An arginine on a loop of the target, a NUMOD4 domain-containing protein from Bacteroidota, lies against both the first and third helices of a 64-residue minibinder.

Target sequence: MILPFSTKINGKPNYFIEKIWRGFLHSRISSYCMYNIYNKCYSDAFGEIWDDKIDLLPKIHTIRLDNSNRWKEGNKIHFVINNRTAKRFQFAPVLDCVRIQKIEIIHKNKPIVKIDGRELNIYELQRLSSNDCFESVEDFFNYFKEDFKGKIIHWTNIKY

Starting binder sequence: QRLTPLERAQQAQRHQVRQLSRANEEAGGMSERDQRELRDTFESPLEFLEDDDRHAEDADDDYR

In silico complex, binder last:
């Protein structure tokens, strides 16, 4: 299954490629050899290299709408940018979807997050936010401003 | 005539597969894990996502 990623949010680079690769390397899901091969392919296609900034937060999962329940444990993940264009590029190896968790974000009086029907405490919410490369829980809710129901797509063994 | 968006994406993927295959041939001492990762990429079918994530588009080009 294709898992597309934007390269910009609000017109600014988001560095999701670099953050996802940092997660792969820290968790030893892939190697520096593979990183260099993909980075070279990227340079040939785009004329740039990946920006390995100090203090990039790893991105180890993503939160997506999935009303048709297409995502399942055991599905292959193709990490791509520009999926529907001539600039389509797969920036990482094919990996397994190791876990799917249901997520619900509710903005009643105070924003809350439920994962698989269980409300997260503040420490779990900080962990969720950090693992999706948010700088803070505040940034998480500034992105998810409205009620949301979807899936957490995991390519690591983390479970909430 | 002009290629469709799908045909252009397929062409881009085929080009990338050739680049990865060439890198694999040149590597010489690539680990079994790295070779498997490259092979899995070459053998995986091309597909497109439906517009299932249209609600996420309200966050301005946002596939986070």
């Amino acid at each position: 299954m294709i898992l597309p990623f934007s390269t910009k949010i609000n017109g600014k680079p988001n560095y999701f490629i670099e953050k996802i690769w940092r997660g792969f390397l820290h968790s030893r899901i892939s190697s520096y050899c593979m990183y260099n091969i993909y980075n070279k392919c990227y340079s040939d296609a785009f004329g740039e290299i990946w920006d390995d900034k100090i203090d990039l937060l790893p991105k180890i999962h993503t939160i997506r709408l999935d009303n048709s329940n297409r995502w399942k444990e055991g599905n292959k993940i193709h990490f791509v940018i520009n999926n529907r264009t001539a600039k389509r590029f797969q920036f990482a190896p094919v990996l397994d979807c190791v876990r799917i968790q249901k997520i619900e974000i509710i903005h009643k009086n105070k924003p809350i997050v439920k994962i698989d029907g269980r409300e997260l405490n503040i420490y779990e919410l900080q962990r969720l936010s950090s693992n999706d490369c948010f700088e803070s829980v505040e940034d998480f809710f500034n992105y998810f401003k409205e009620d949301f129901k979807g899936k957490i797509i995991h390519w690591t063994n983390i479970k909430y | 005539q002009r290629l469709t968006p799908l045909e252009r994406a397929q062409q881009a993927q085929r080009h990338q597969v050739r680049q990865l295959s060439r890198a694999n041939e040149e590597a010489g001492g690539m680990s079994e894990r790295d070779q498997r990762e490259l092979r899995d990429t070459f053998e995986s079918p091309l597909e497109f996502l439906e517009d299932d994530d249209r609600h996420a588009e309200d966050a301005d080009d946002d596939y986070r």

All structures and binding effects here come from a model's assessment of the interface, with nothing measured in the laboratory. Residues belong to the binder unless marked as the target's, and each mutant is compared with the working design, the best one so far.

Q: What happens with Q to V at position 19 and D to N at position 34?

A: Computed binding is about the same, so the starting design stays. On helix 1, valine keeps the contact with target C41 but cannot hydrogen bond to target D44. On helix 2, N34 still rests on target M34 but loses the hydrogen bond to target S31. Neither bond seems essential here.

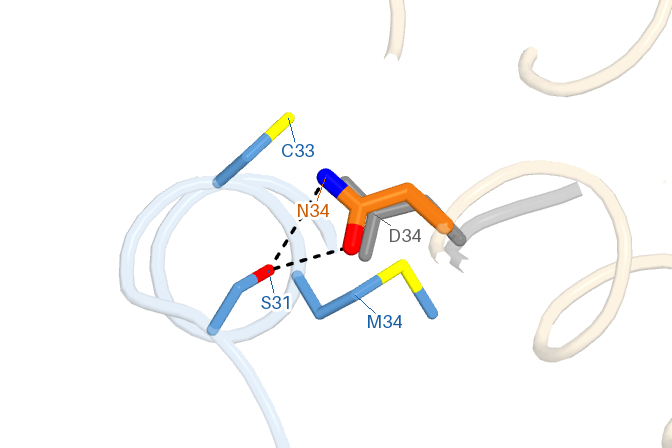
D to N at position 34, with the old side chain gray, the new one orange, and target S31, C33 and M34 blue. Here and below, any dashes link polar atoms that lie close in one sampled model; the text counts only contacts that most of the models share.

Q: How do D to H at position 34 and Y to Q at position 63 fare?

A: Predicted binding holds level, and neither is kept. Histidine preserves the hydrogen bond to target S31 and adds contact with target C33. In the binder's tail, Q63 gives up tyrosine's packing against target P4, F5 and R64 and the backbone bonds to target S6. A gain may be masking a loss.

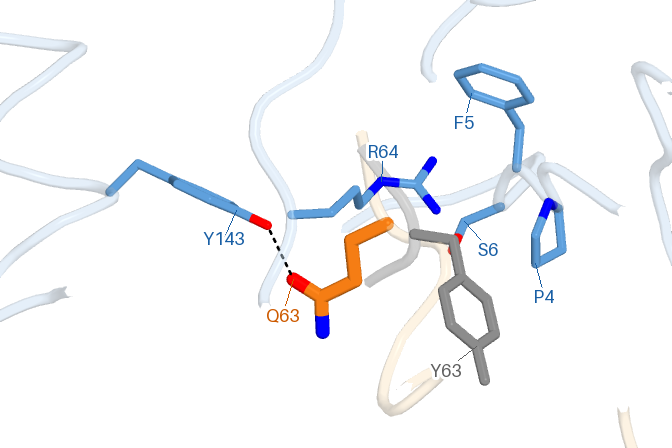
Y to Q at position 63, beside target P4, F5, S6 and R64.

Q: What about A to Y at position 9 with E to I at position 37?

A: The complex is predicted to be about as stable, so the pair is set aside. Y9 adds a hydrogen bond to target R88, while the nonpolar I37 stays against target P93 but cannot bond to target S30.

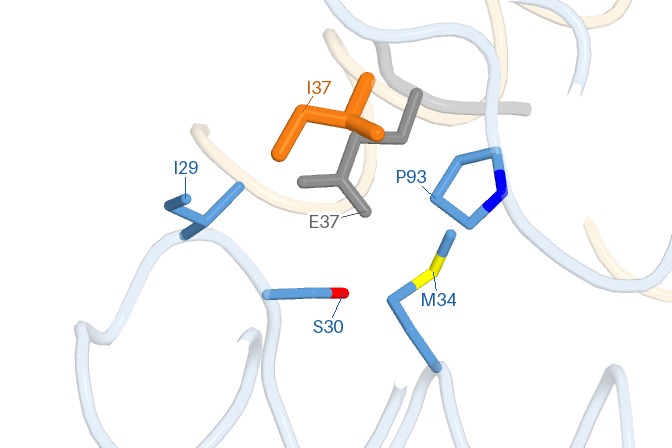
E to I at position 37, near target I29, S30, M34 and P93.

Q: What does Q to V at position 19 do alone?

A: It leaves computed binding essentially unchanged and is not kept. Valine again touches target C41 and forgoes the hydrogen bond to target D44, which appears to contribute little in this background.

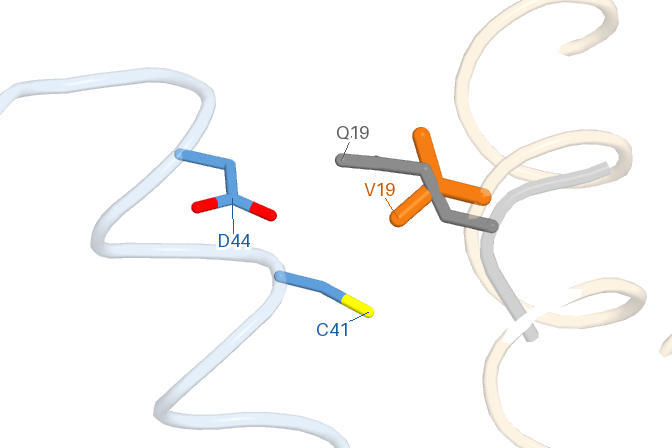
Q to V at position 19, with target C41 and D44.

Q: What follows from Q to W at position 13?

A: This mutant is predicted to bind far more tightly and becomes the working design. Glutamine's hydrogen bond to target R88 gives way to tryptophan lying against target Q90. Elsewhere, A9 and A12 leave target R88, while T41, F48 and D52 meet target V94, H78 and I2, respectively. The broad ring may bury more surface and help the other helices settle.

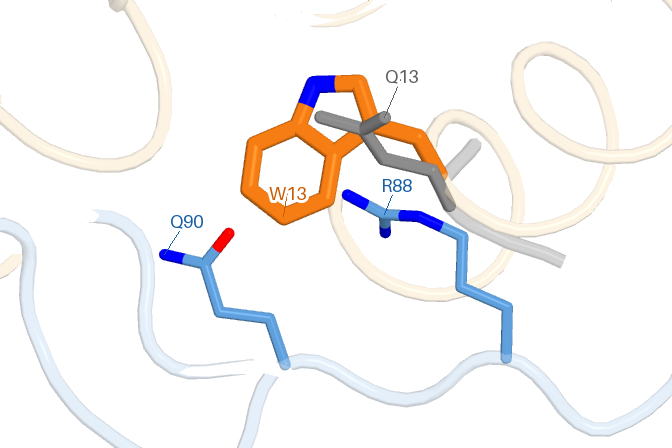
Q to W at position 13, with target R88 and Q90.

Q: What is the effect of D to Q at position 51 with R to W at position 64?

A: Computed binding goes down, and both are dropped. Neutral Q51 loses the salt bridge to target R70. W64 keeps the aromatic neighbors, target F16, F134 and Y143, and reaches target I9, but loses hydrogen bonds to target T62 and C133. The binder also shifts, and neither substitution can be singled out.

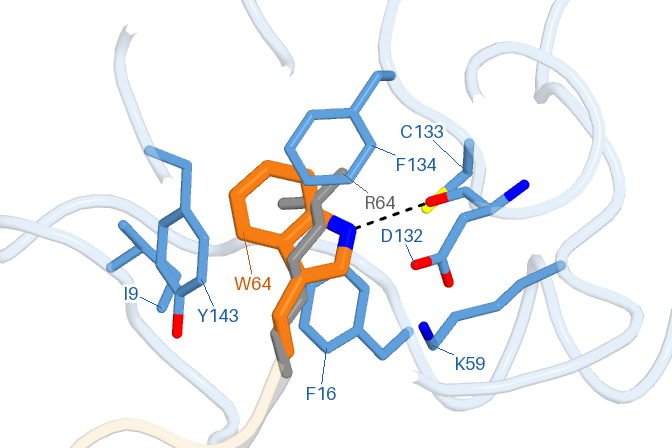
R to W at position 64, among target I9, F16, K59, F134 and Y143.

Q: How does F to A at position 48 compare?

A: It is predicted to destabilize the complex greatly, so F48 stays. From helix 3, the phenyl ring spans target I2 and H78, whereas alanine reaches only the histidine. Removing the ring probably leaves a gap in the hydrophobic packing against these strand residues.

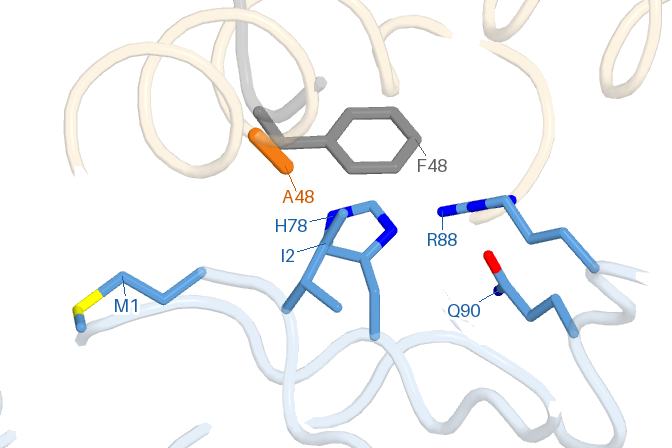
F to A at position 48, near target M1, I2 and H78.

Q: And D to F at position 34?

A: Computed binding falls steeply, and D34 stays. Phenylalanine contacts target C33, M34 and I37 but cannot hydrogen bond to target S31, and nearby E37 loses target S30 and P93. Since the earlier asparagine mutant tolerates losing that hydrogen bond, the likelier cause is a large, wholly nonpolar ring disturbing helix 2.

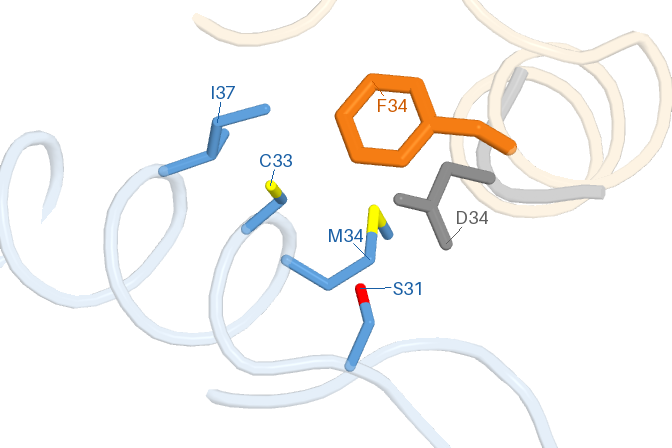
D to F at position 34, with target S31, C33, M34 and I37.

Q: What comes of E to Q at position 37 with Y to A at position 63?

A: Computed binding goes up, and both join the working design. Q37 keeps the hydrogen bond to target S30 and adds another to the backbone of target I29, plausibly because an amide can donate where a carboxylate cannot. A63 sheds the packing on target P4 and F5 but touches target R64 and retains backbone pairing with target S6. Their separate contributions are unknown.

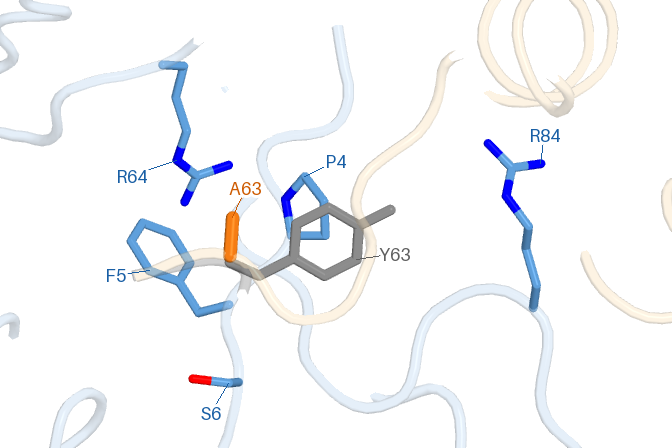
Y to A at position 63, beside target P4, F5, S6 and R64.

Q: What does A to I at position 12 do?

A: The mutant is predicted to bind more weakly and is set aside. Alanine sits against target R88, but the branched isoleucine meets target K87 instead. The salt bridge from D51 to target R70 and the hydrogen bond from D52 to target N83 also vanish, suggesting that the added bulk is felt beyond helix 1.

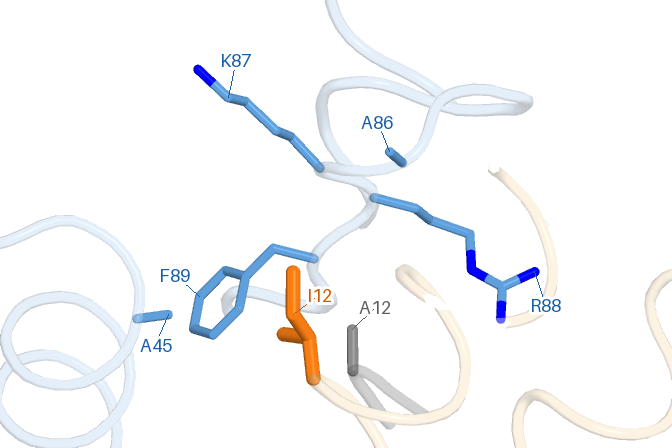
A to I at position 12, near target A86, K87 and R88, with the old binder overlaid on the new pose.

Q: What if A to I at position 12 comes with N to A at position 24?

A: Together they are predicted to stabilize the complex, and both are carried forward. I12 now lies against target A86 and R88. Only position 24 separates this mutant from the previous one, yet N24 has no lasting target contact and A24 merely grazes target I37, so its contacts do not explain the difference. Alanine's preference for helices may help.

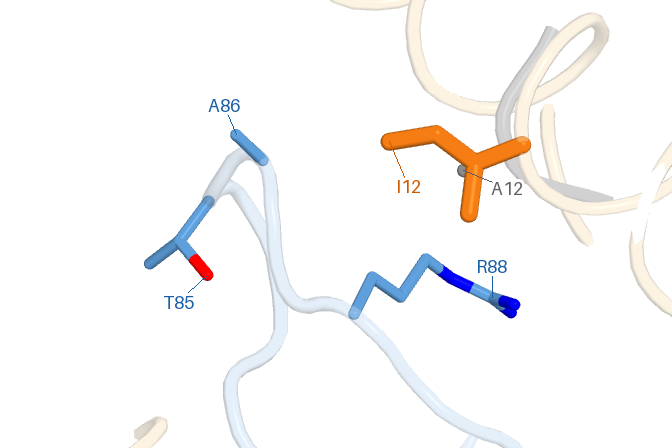
A to I at position 12, with target T85, A86 and R88.

Q: How do D to M at position 52 and D to N at position 61 fare?

A: Weaker binding is predicted, so both aspartates stay. Each forms a salt bridge with target R84 and a hydrogen bond with target N83. M52 instead meets target M1 and R70, while N61 only brushes target S6 and K8. Losing negative charge around target R84 is a plausible cause.

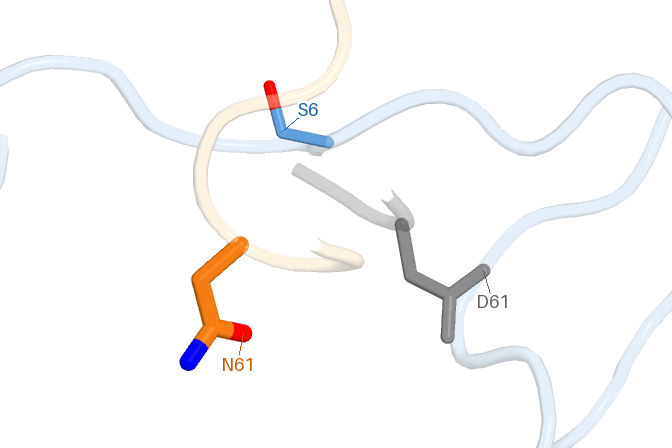
D to N at position 61, near target S6, with the old binder overlaid on the new pose.

Q: What about L to Q at position 20 with D to P at position 61?

A: The pair is predicted to destabilize the complex severely and is discarded. Leucine covers target Y38 and C41, whereas polar Q20 leaves the tyrosine for target I37 and K40. Proline loses the links to target N83 and R84. The binder repositions, and either substitution could be responsible.

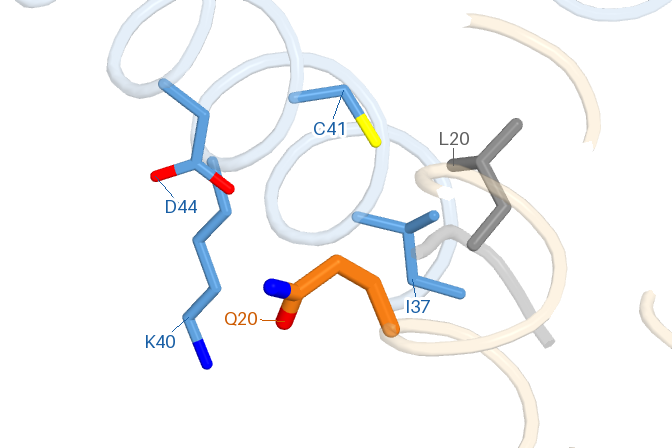
L to Q at position 20, near target I37, K40 and C41, with the old binder overlaid on the new pose.

Q: What results from H to D at position 55 with D to H at position 61?

A: Computed binding drops, and neither is kept. H55 packs against target R70 and hydrogen bonds to it, but the shorter aspartate scarcely reaches it despite its complementary charge. H61 finds no consistent partner, forfeiting the salt bridge to target R84.

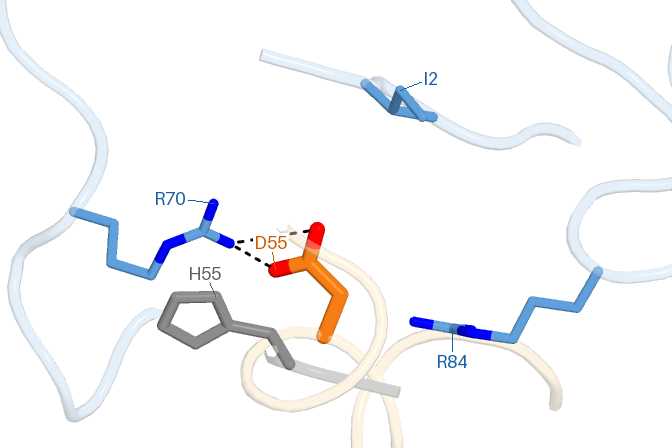
H to D at position 55, near target I2, R70 and R84, with the old binder overlaid on the new pose.

Q: How do R to L at position 33 and D to E at position 51 compare?

A: Little change in binding is predicted, and the working design stands. Leucine loses arginine's hydrogen bonds to the backbone of target R28 and S30. E51 preserves the salt bridge to target R70 and adds contact with target M1, suggesting that either acid fits there.

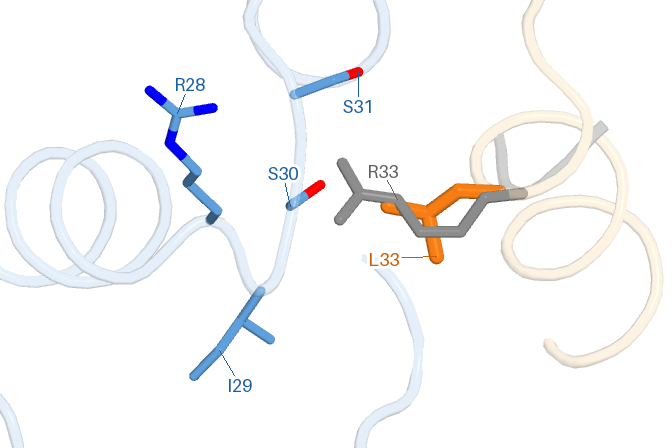
R to L at position 33, beside target R28, I29, S30 and S31.

Q: What happens with D to E at position 52 and R to K at position 64?

A: This mutant is predicted to bind more weakly and is dropped, although both charges are conserved. E52 still pairs with target R84 and adds a salt bridge to target R88, but loses its backbone bond to the former. K64 keeps the aromatic contacts but not the hydrogen bond to target C133, and H55 stops bonding to target R70. Geometry seems to matter alongside charge.

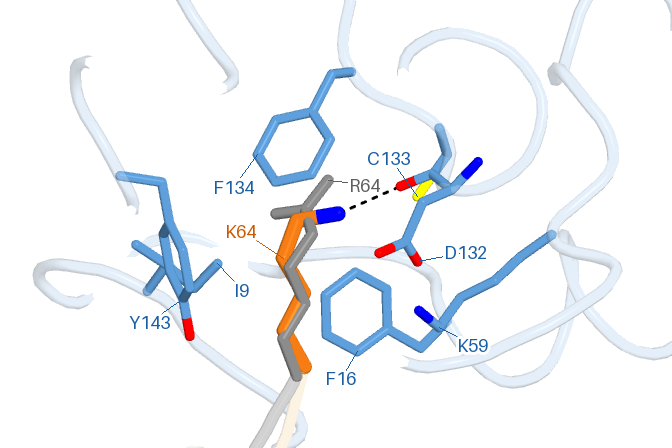
R to K at position 64, among target F16, D132, C133, F134 and Y143.

Q: What is the effect of W to E at position 13 with D to Q at position 61?

A: They are predicted to destabilize the complex and are not adopted. E13 loses the ring's packing on target Q90 and hardly reaches target R88, while Q61 lets go of target N83 and R84. The binder moves, and both losses may contribute.

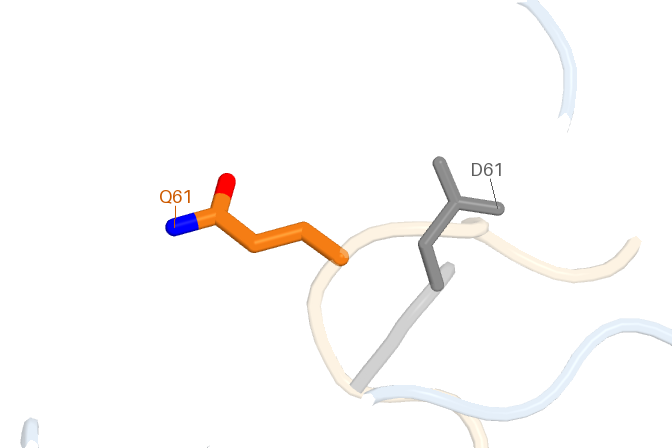
D to Q at position 61, with the old binder overlaid on the new pose and no target residue near enough to draw.

Q: What does Q to V at position 19 do in the current working design?

A: Computed binding goes down sharply, so Q19 stays. Glutamine only skims target C41, whereas valine presses against target K40 and C41. Meanwhile I12 slips from target A86 and R88 to target K87, and Q16 loses its packing on target Q90. The substitution is neutral in the starting design, so its cost probably depends on how helix 1 now sits.

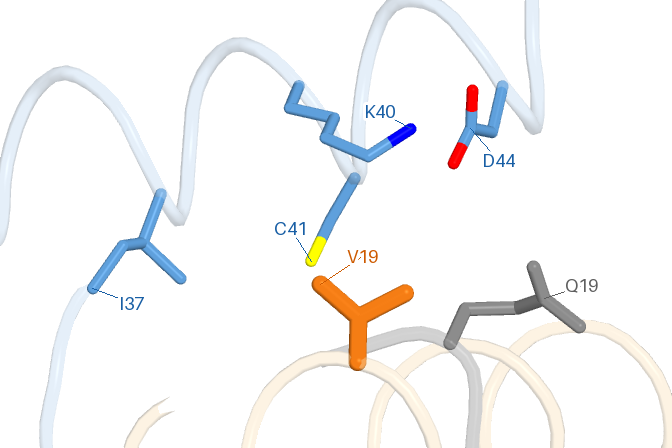
Q to V at position 19, with target I37, K40, C41 and D44.

Q: What comes of L to W at position 20 with R to N at position 33?

A: Predicted binding is much the same, and neither is adopted. Tryptophan maintains leucine's contacts with target Y38 and C41 and extends to target Q90. N33 makes no stable contact, again suggesting that arginine's bonds to the target backbone are dispensable here.

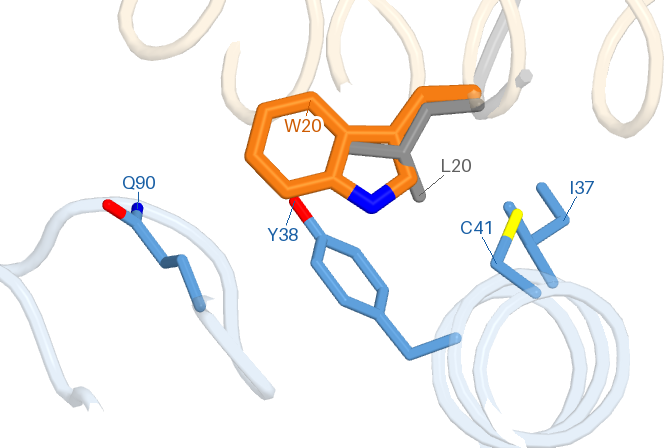
L to W at position 20, among target I37, Y38, C41 and Q90.

The best design overall carries I12, W13, A24, Q37 and A63, and is predicted to bind far more tightly than the start, with a confidently modelled interface.

Final binder sequence: QRLTPLERAQQIWRHQVRQLSRAAEEAGGMSERDQRQLRDTFESPLEFLEDDDRHAEDADDDAR

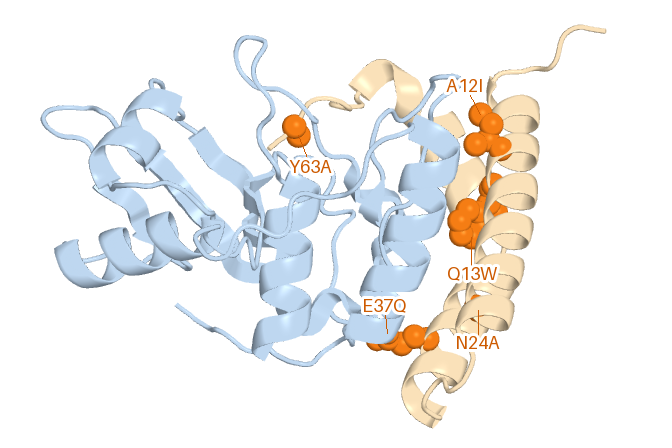
The whole final complex, with the target pale blue, the binder pale orange, and side chains that differ from the start as orange spheres.

The predictions favor large hydrophobic side chains at particular spots, most clearly W13 against target Q90 and F48 across target I2 and H78. Leucine or tryptophan at position 20 suits target Y38 and C41. Also on helix 1, I12 is favored with A24 but not alone, and in the final background position 19 is better as glutamine than valine.

The polar preferences rest mostly on paired substitutions and are less certain. They point to aspartates at positions 52 and 61 around target R84, an acid at 51 and histidine at 55 beside target R70, and arginine at 64 among the target's aromatic rings. Q37 and A63 are favored as a pair, while position 33 is permissive. The predictions argue against phenylalanine at 34, alanine at 48, and combinations that strip away the acids facing the target's arginines.